# Side-chain swaps in a minibinder against pXO2-82

The target is the uncharacterized Bacillus anthracis protein pXO2-82/BXB0112/GBAA_pXO2_0112, or possibly one domain of it.

Target sequence: MSQNNFYMVEHVDQVKNEVHLSKYLFNKQVIVKVSEKEAAAYAEFMNGAVEHDSIPFVKYDEERGLICE

Starting 84-residue minibinder: SNARRRVKLLRFELKNPKRADYMVREMIRNNPLKELIRDLEEDIASNQRDIEEERRKGDLETASLLEQFKARLEEILELAKAAQ

In silico complex, binder last:
């Protein structure tokens, strides 16, 4: 049974409120619809990761199609 | 591009070996192993094609980094096979 897996935040589209993810190590991408508040938070998360030369990882529930907290 | 993504991931793994080990263990734990093994084999083949393309373009530095990433994927594949 597939469970939560690590994904990288590749891009946040704050117009469409979408978070673009790629699966750790693989060439698999998903797009997650989020709220406006969440999109702003993920954009800030990405900016912080870039500033610190790091990768913005999240956990993603493949069965539910949702980013996990 | 795929080559840029692989180099970025290689650098992460080299800087963060304990975290990378944890993430690989979670991946093996959280996925059906038959599917994971198939996906790893496919990505290794894709990585080899990227190596060949970078060599053809004369970008030997990128090709060398992609060879290191491929070796890492092969190591992970062996871990997944051992977990079966």
């Amino acid at each position: 049974m597939s469970q939560n897996n690590f994904y990288m935040v590749e891009h946040v589209d704050q117009v469409k409120n979408e978070v673009h993810l790629s699966k750790y190590l693989f060439n698999k991408q998903v797009i997650v619809k989020v709220s406006e508040k969440e999109a702003a938070a993920y954009a800030e998360f990405m900016n912080g990761a870039v500033e610190h030369d790091s990768i913005p990882f999240v956990k993603y529930d493949e069965e539910r199609g949702l980013i996990c907290e | 591009s795929n080559a840029r993504r692989r180099v970025k991931l290689l650098r992460f793994e080299l800087k963060n070996p304990k975290r990378a080990d944890y993430m690989v263990r979670e991946m093996i734990r959280n996925n059906p192993l038959k599917e994971l093994i198939r996906d790893l084999e496919e990505d290794i083949a894709s990585n080899q094609r990227d190596i060949e393309e970078e060599r053809r373009k004369g970008d030997l530095e990128t090709a060398s980094l992609l060879e290191q990433f491929k070796a890492r994927l092969e190591e992970i594949l062996e871990l997944a096979k051992a977990a079966q």

The site spans strands and loops. The target's Phe6, Met8, Tyr24, Leu25, Phe26, Ile55 and Phe57 provide hydrophobic surface, alongside its polar Asn27 and charged Glu10, Asp53 and Lys59. All structures and binding effects described here are computed, not measured. Every swap is in the binder.

1. Val24 to Tyr ranks worse than the starting design. Valine only grazes the target's Tyr24 and Leu25, whereas the new ring rests against both, so the added contact may come with crowding.

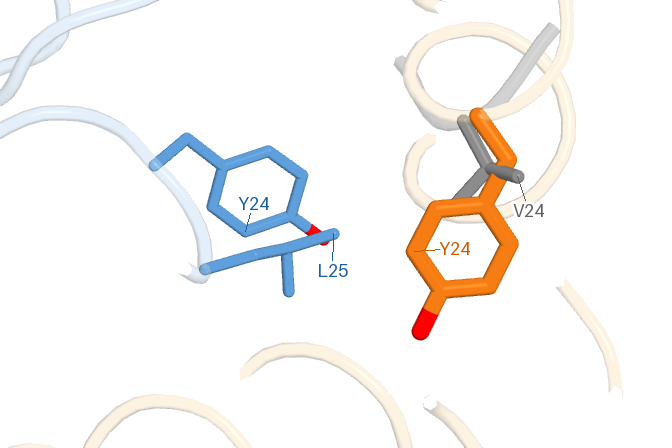
Binder Val24 (old side chain, gray) to Tyr (new, orange), with the target's Tyr24 and Leu25 in blue. These views use one predicted model apiece and draw its polar contacts as dashes; the text follows the consensus of the predictions, so the two can differ.

2. Met23 to Tyr probably scores below the start. Both side chains lie against the target's Phe6, Tyr24 and Phe57, but flexible methionine may fit this aromatic cluster more comfortably than a rigid ring.

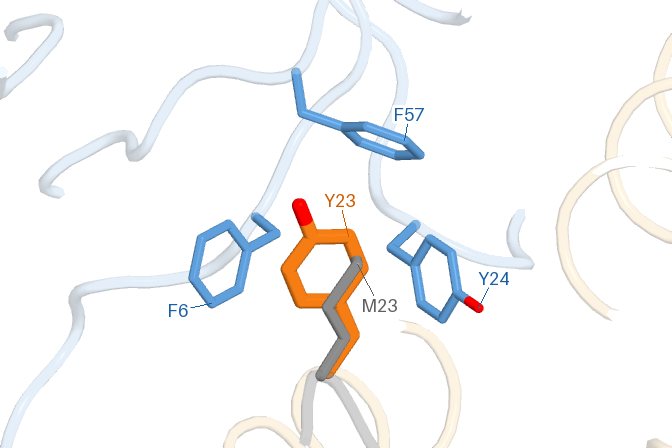
Met23 to Tyr, with target Phe6, Tyr24 and Phe57.

3. With Glu13 to Leu and Glu26 to Gln, predicted affinity is far lower. In the start, Glu13 hydrogen-bonds to the target's Tyr24 and Glu26 touches its Phe6. Leucine cannot make that bond, but the variant cannot be placed reliably, and neither swap can be blamed alone.

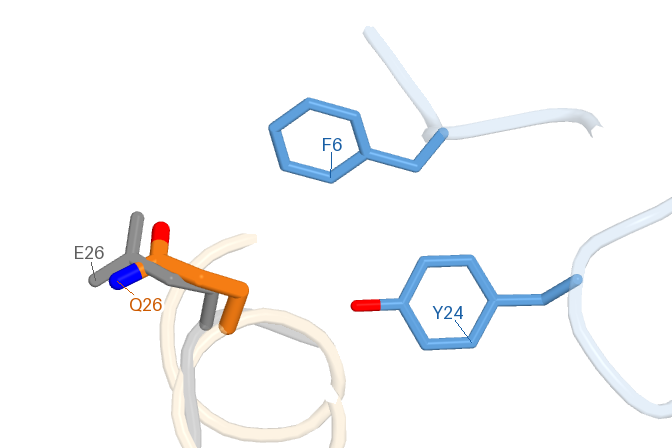
Glu26 to Gln, with the old binder overlaid on the new pose, near target Phe6 and Tyr24.

4. Tyr22 to Glu with Asp43 to Glu ranks far better, and both are carried forward. Position 22 gives up the target's Phe6, while binder Glu26 gains a salt bridge to target Lys59. The longer Glu43 keeps the target's Phe26 and reaches its Asn27, hydrogen-bonding to the backbone. These polar links plausibly help, though the swaps' shares are not separated.

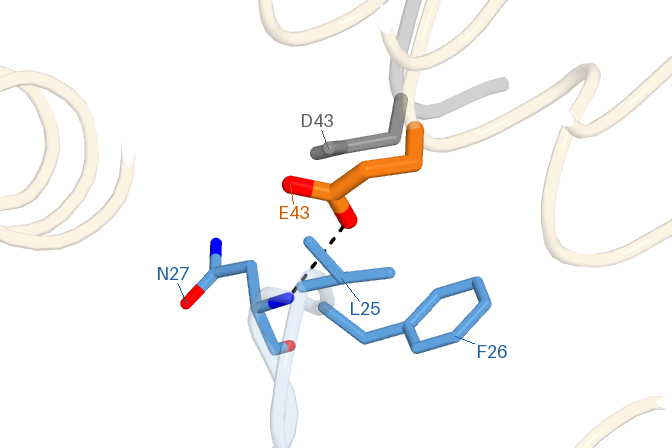
Asp43 to Glu, beside target Leu25, Phe26 and Asn27.

5. Lys8 to Phe scores about level with the best design so far. The ring keeps the target's Ile55 and adds its Met8, but binder Arg5 and Leu9 lose that methionine, suggesting that contact is merely redistributed.

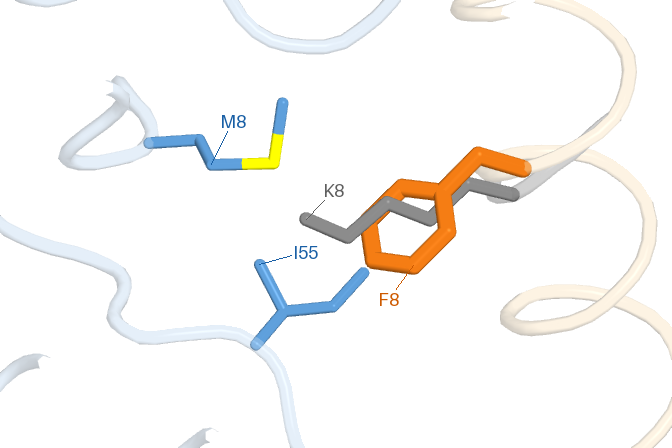
Lys8 to Phe, with target Met8 and Ile55.

6. Arg5 to Phe with Leu40 to Tyr is expected to reduce affinity greatly. Phe5 lies against the target's Met8, Glu10 and Ser22 but cannot keep arginine's hydrogen bond to the backbone of target Phe26. Tyr40 meets that same phenylalanine, as leucine does. Either ring may be too bulky.

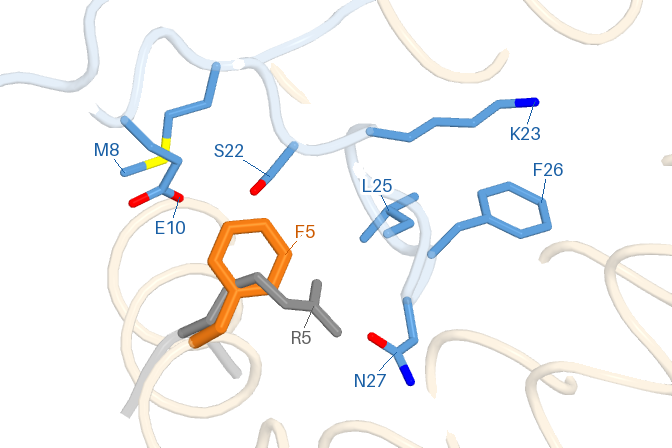
Arg5 to Phe, with target residues including Met8, Glu10, Ser22 and Phe26.

7. Glu43 to Thr leaves predicted affinity essentially unchanged. Threonine retains the target's Phe26 but loses its Asn27, which now hydrogen-bonds to binder Arg6 and Ser46. These may compensate, and the Glu43 bond appears replaceable.

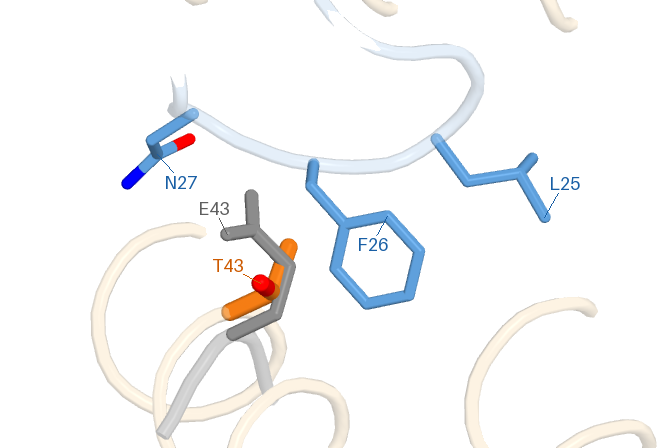
Glu43 to Thr, beside target Leu25, Phe26 and Asn27.

8. Arg5 to Val ranks about the same. Valine only brushes the target's Met8, Glu10 and Ser22, and the bond to the backbone of its Phe26 disappears. Losing that bond is therefore unlikely to explain variant 6 by itself.

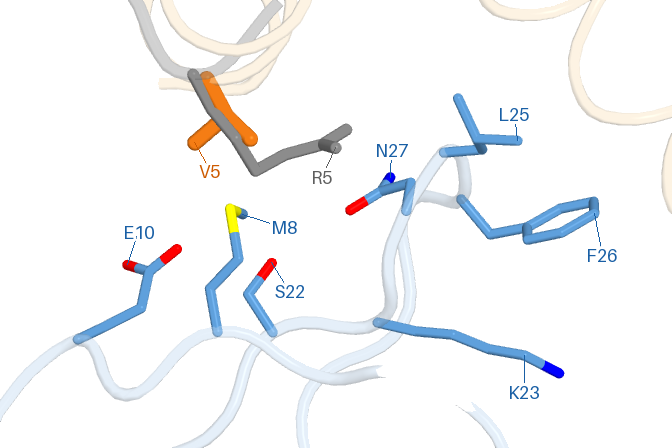
Arg5 to Val, with target residues including Met8, Glu10, Ser22 and Phe26.

9. Lys15 to Asn makes little difference to the ranking. The salt bridge to the target's Asp53 goes, but binder Arg11 pairs with that aspartate instead, perhaps covering the loss.

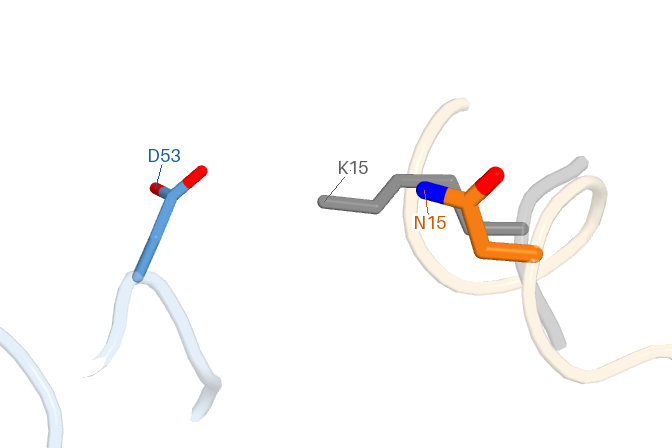
Lys15 to Asn, with target Asp53.

10. After Lys18 to Arg, predicted affinity holds steady. Neither side chain engages the target consistently, and the positive charge is preserved.

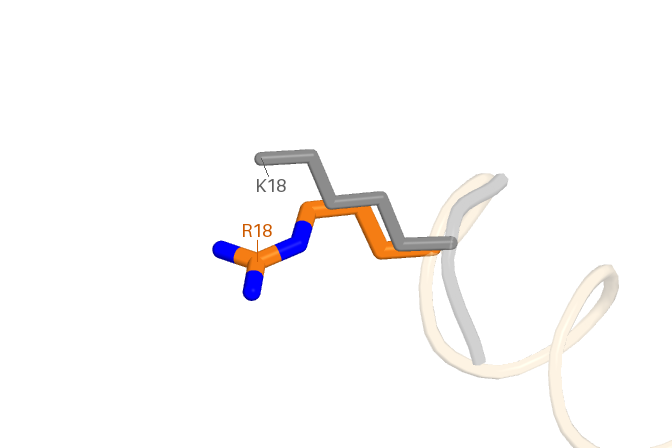
Lys18 to Arg, with no target residue close enough to draw.

11. Glu26 to Asp increases predicted affinity and becomes part of the best design so far. Both acids touch the target's Phe6 and pair with its Lys59, so the contacts alone do not explain the gain. A shorter chain may lose less freedom in forming the bridge.

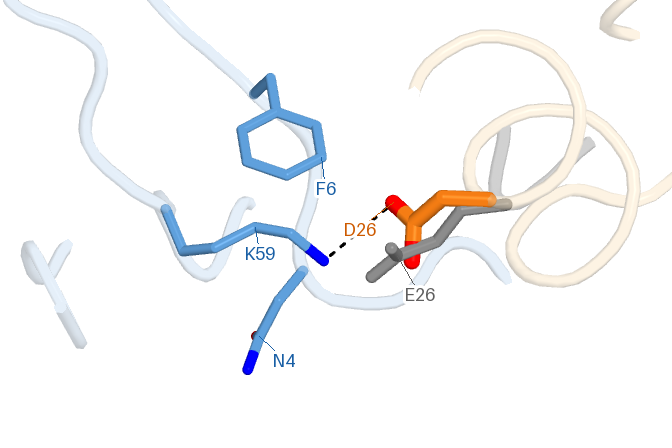
Glu26 to Asp, with target Asn4, Phe6 and Lys59.

12. Asp26 to Ser with Glu41 to Lys scores below that design. Serine forfeits the salt bridge and scarcely reaches the target's Phe6 and Lys59. This is the likelier cause, since position 41 makes no lasting contact either way, although its charge reversal could contribute.

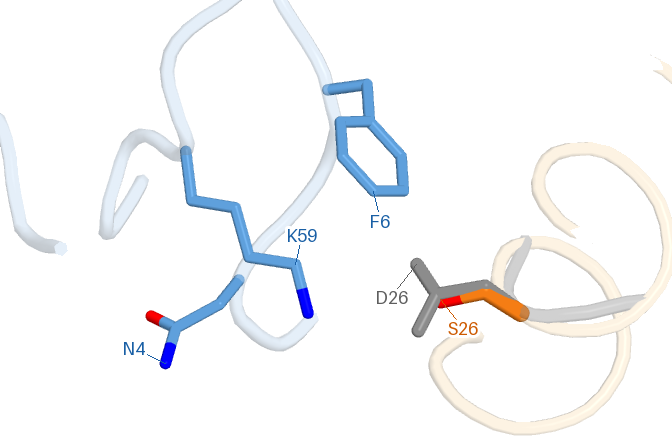
Asp26 to Ser, with target Asn4, Phe6 and Lys59.

13. With Met23 to Ile and Asn31 to Leu, predicted affinity decreases sharply. Isoleucine still meets the target's Phe6, Tyr24 and Phe57, though its branched shape may fit differently. Leu31 touches target Asn5 but lacks asparagine's hydrogen bonds to that residue and target Ser2. Either change could be responsible.

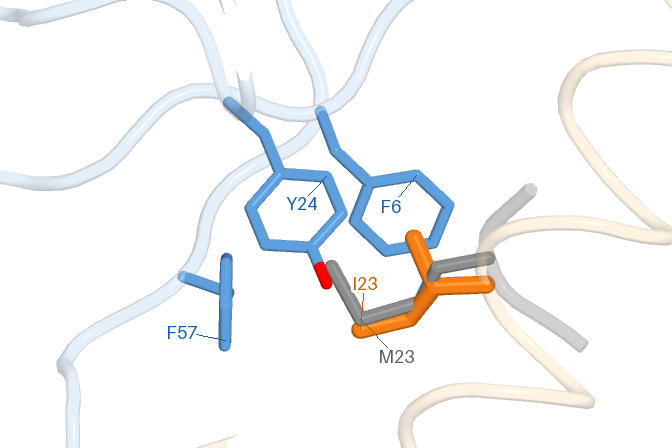
Met23 to Ile, with target Phe6, Tyr24 and Phe57.

14. Asp26 to Trp ranks far worse. The indole lies against the target's Asn4 and Phe6 but offers no negative charge to its Lys59. Contacts along the binder's first helix also rearrange, suggesting that bulk compounds the lost bridge.

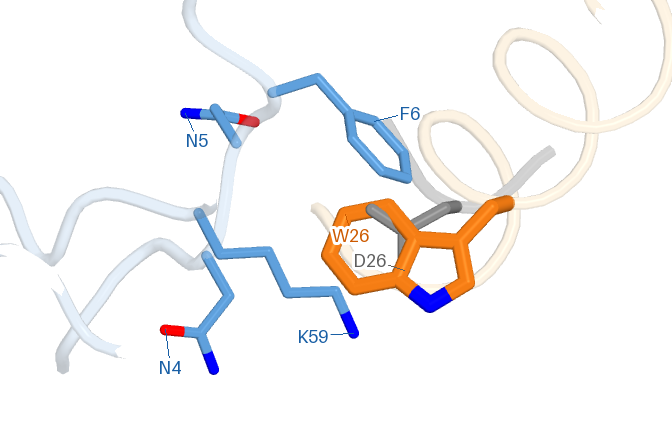
Asp26 to Trp, with target Asn4, Asn5, Phe6 and Lys59.

15. Val24 to Ile scores about the same. Valine skims the target's Tyr24 and Leu25, and isoleucine only the tyrosine. This peripheral position seems to tolerate a small enlargement better than the ring of variant 1.

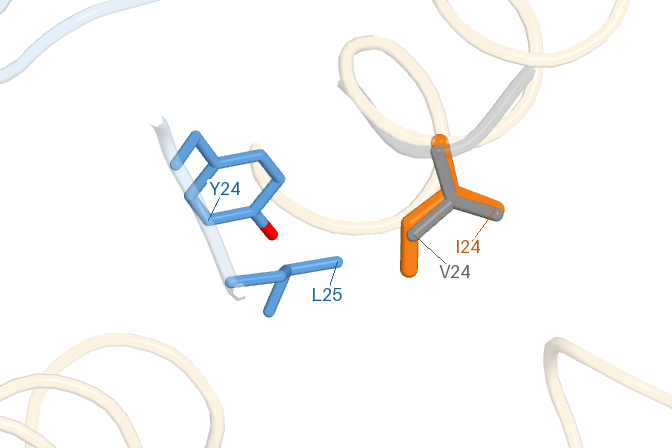
Binder Val24 to Ile, beside target Tyr24 and Leu25.

16. For Leu36 to Trp with Glu43 to Tyr, predicted affinity is much lower. Both positions keep the target's Phe26, and Tyr43 adds its Leu25 but loses the backbone bond to its Asn27. Threonine sheds that bond without penalty, so crowding by one or both rings is a plausible cause.

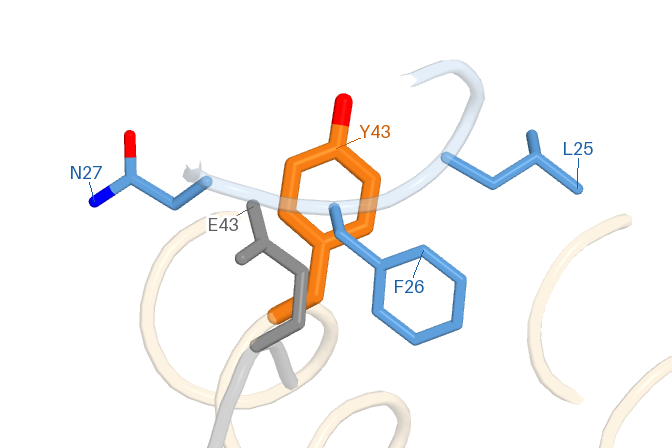
Glu43 to Tyr, beside target Leu25, Phe26 and Asn27.

17. Leu9 to Phe scores slightly above the best design so far and is kept. The ring retains the target's Met8 and Tyr24 and extends to its Leu25 and Phe57. Fuller hydrophobic coverage may be partly offset as binder Arg5 loses its links to target Phe26 and Asn27.

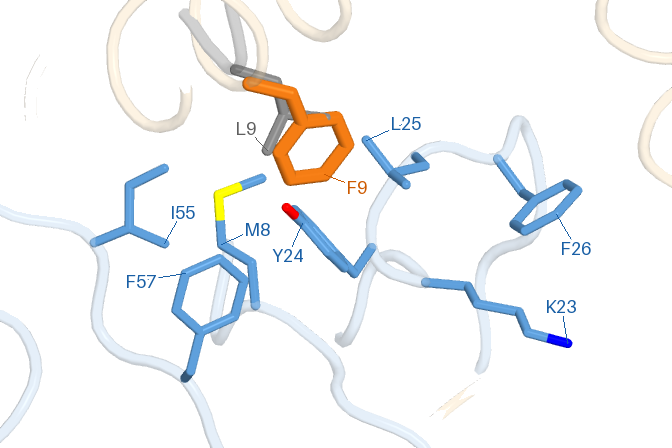
Leu9 to Phe, with target residues including Met8, Tyr24, Leu25 and Phe57.

18. Lys8 to Thr leaves the ranking about where it is and is not kept. Threonine holds the target's Ile55 but no longer reaches its Met8, a contact that seems dispensable here.

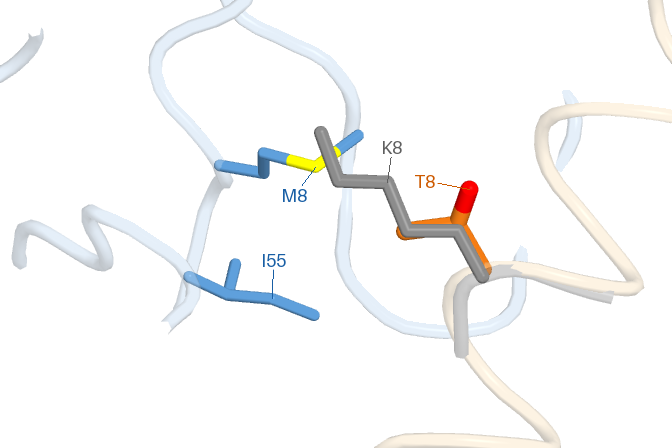
Lys8 to Thr, with target Met8 and Ile55.

The best design overall carries Leu9 to Phe, Tyr22 to Glu, Glu26 to Asp and Asp43 to Glu. It ranks far better than the start, and its interface is predicted with confidence.

Final sequence: SNARRRVKFLRFELKNPKRADEMVRDMIRNNPLKELIRDLEEEIASNQRDIEEERRKGDLETASLLEQFKARLEEILELAKAAQ

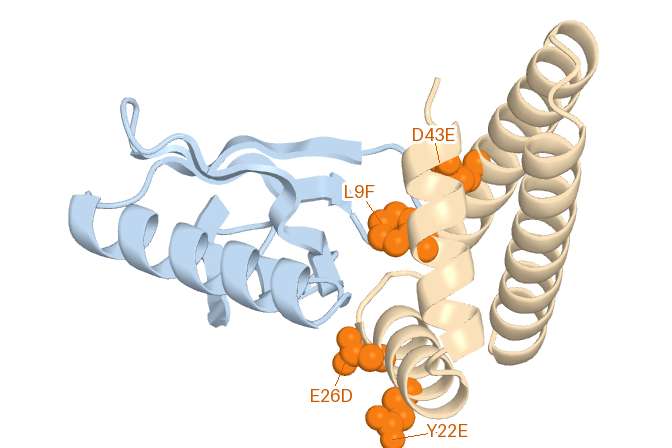
The final complex, with the target pale blue, the binder pale orange and the changed side chains as orange spheres.

The predictions favor a hydrophobic center in which binder Phe9, Phe12 and Met23 cover the target's Tyr24 and Phe57, with the flexible methionine also reaching its Phe6. Binder Met27, Asp39, Leu40 and Glu43 surround the target's Phe26. At binder position 26 they favor a short acid facing target Lys59, and they favor Glu22 and Glu43 as a pair, although threonine also serves at 43. The hydrogen-bonding Glu13 and Asn31 of the binder look worth keeping, but each is changed only alongside another swap.

Binder positions 5, 8, 15 and 18 tolerate the single swaps tried. What the predictions disfavor is losing the acid at 26 and adding aromatic bulk at 24, 26 and probably 23, or at the pairs 5 with 40 and 36 with 43. A new ring is expected to enhance affinity only at position 9, and only slightly, where it spreads across more of the target's hydrophobic surface.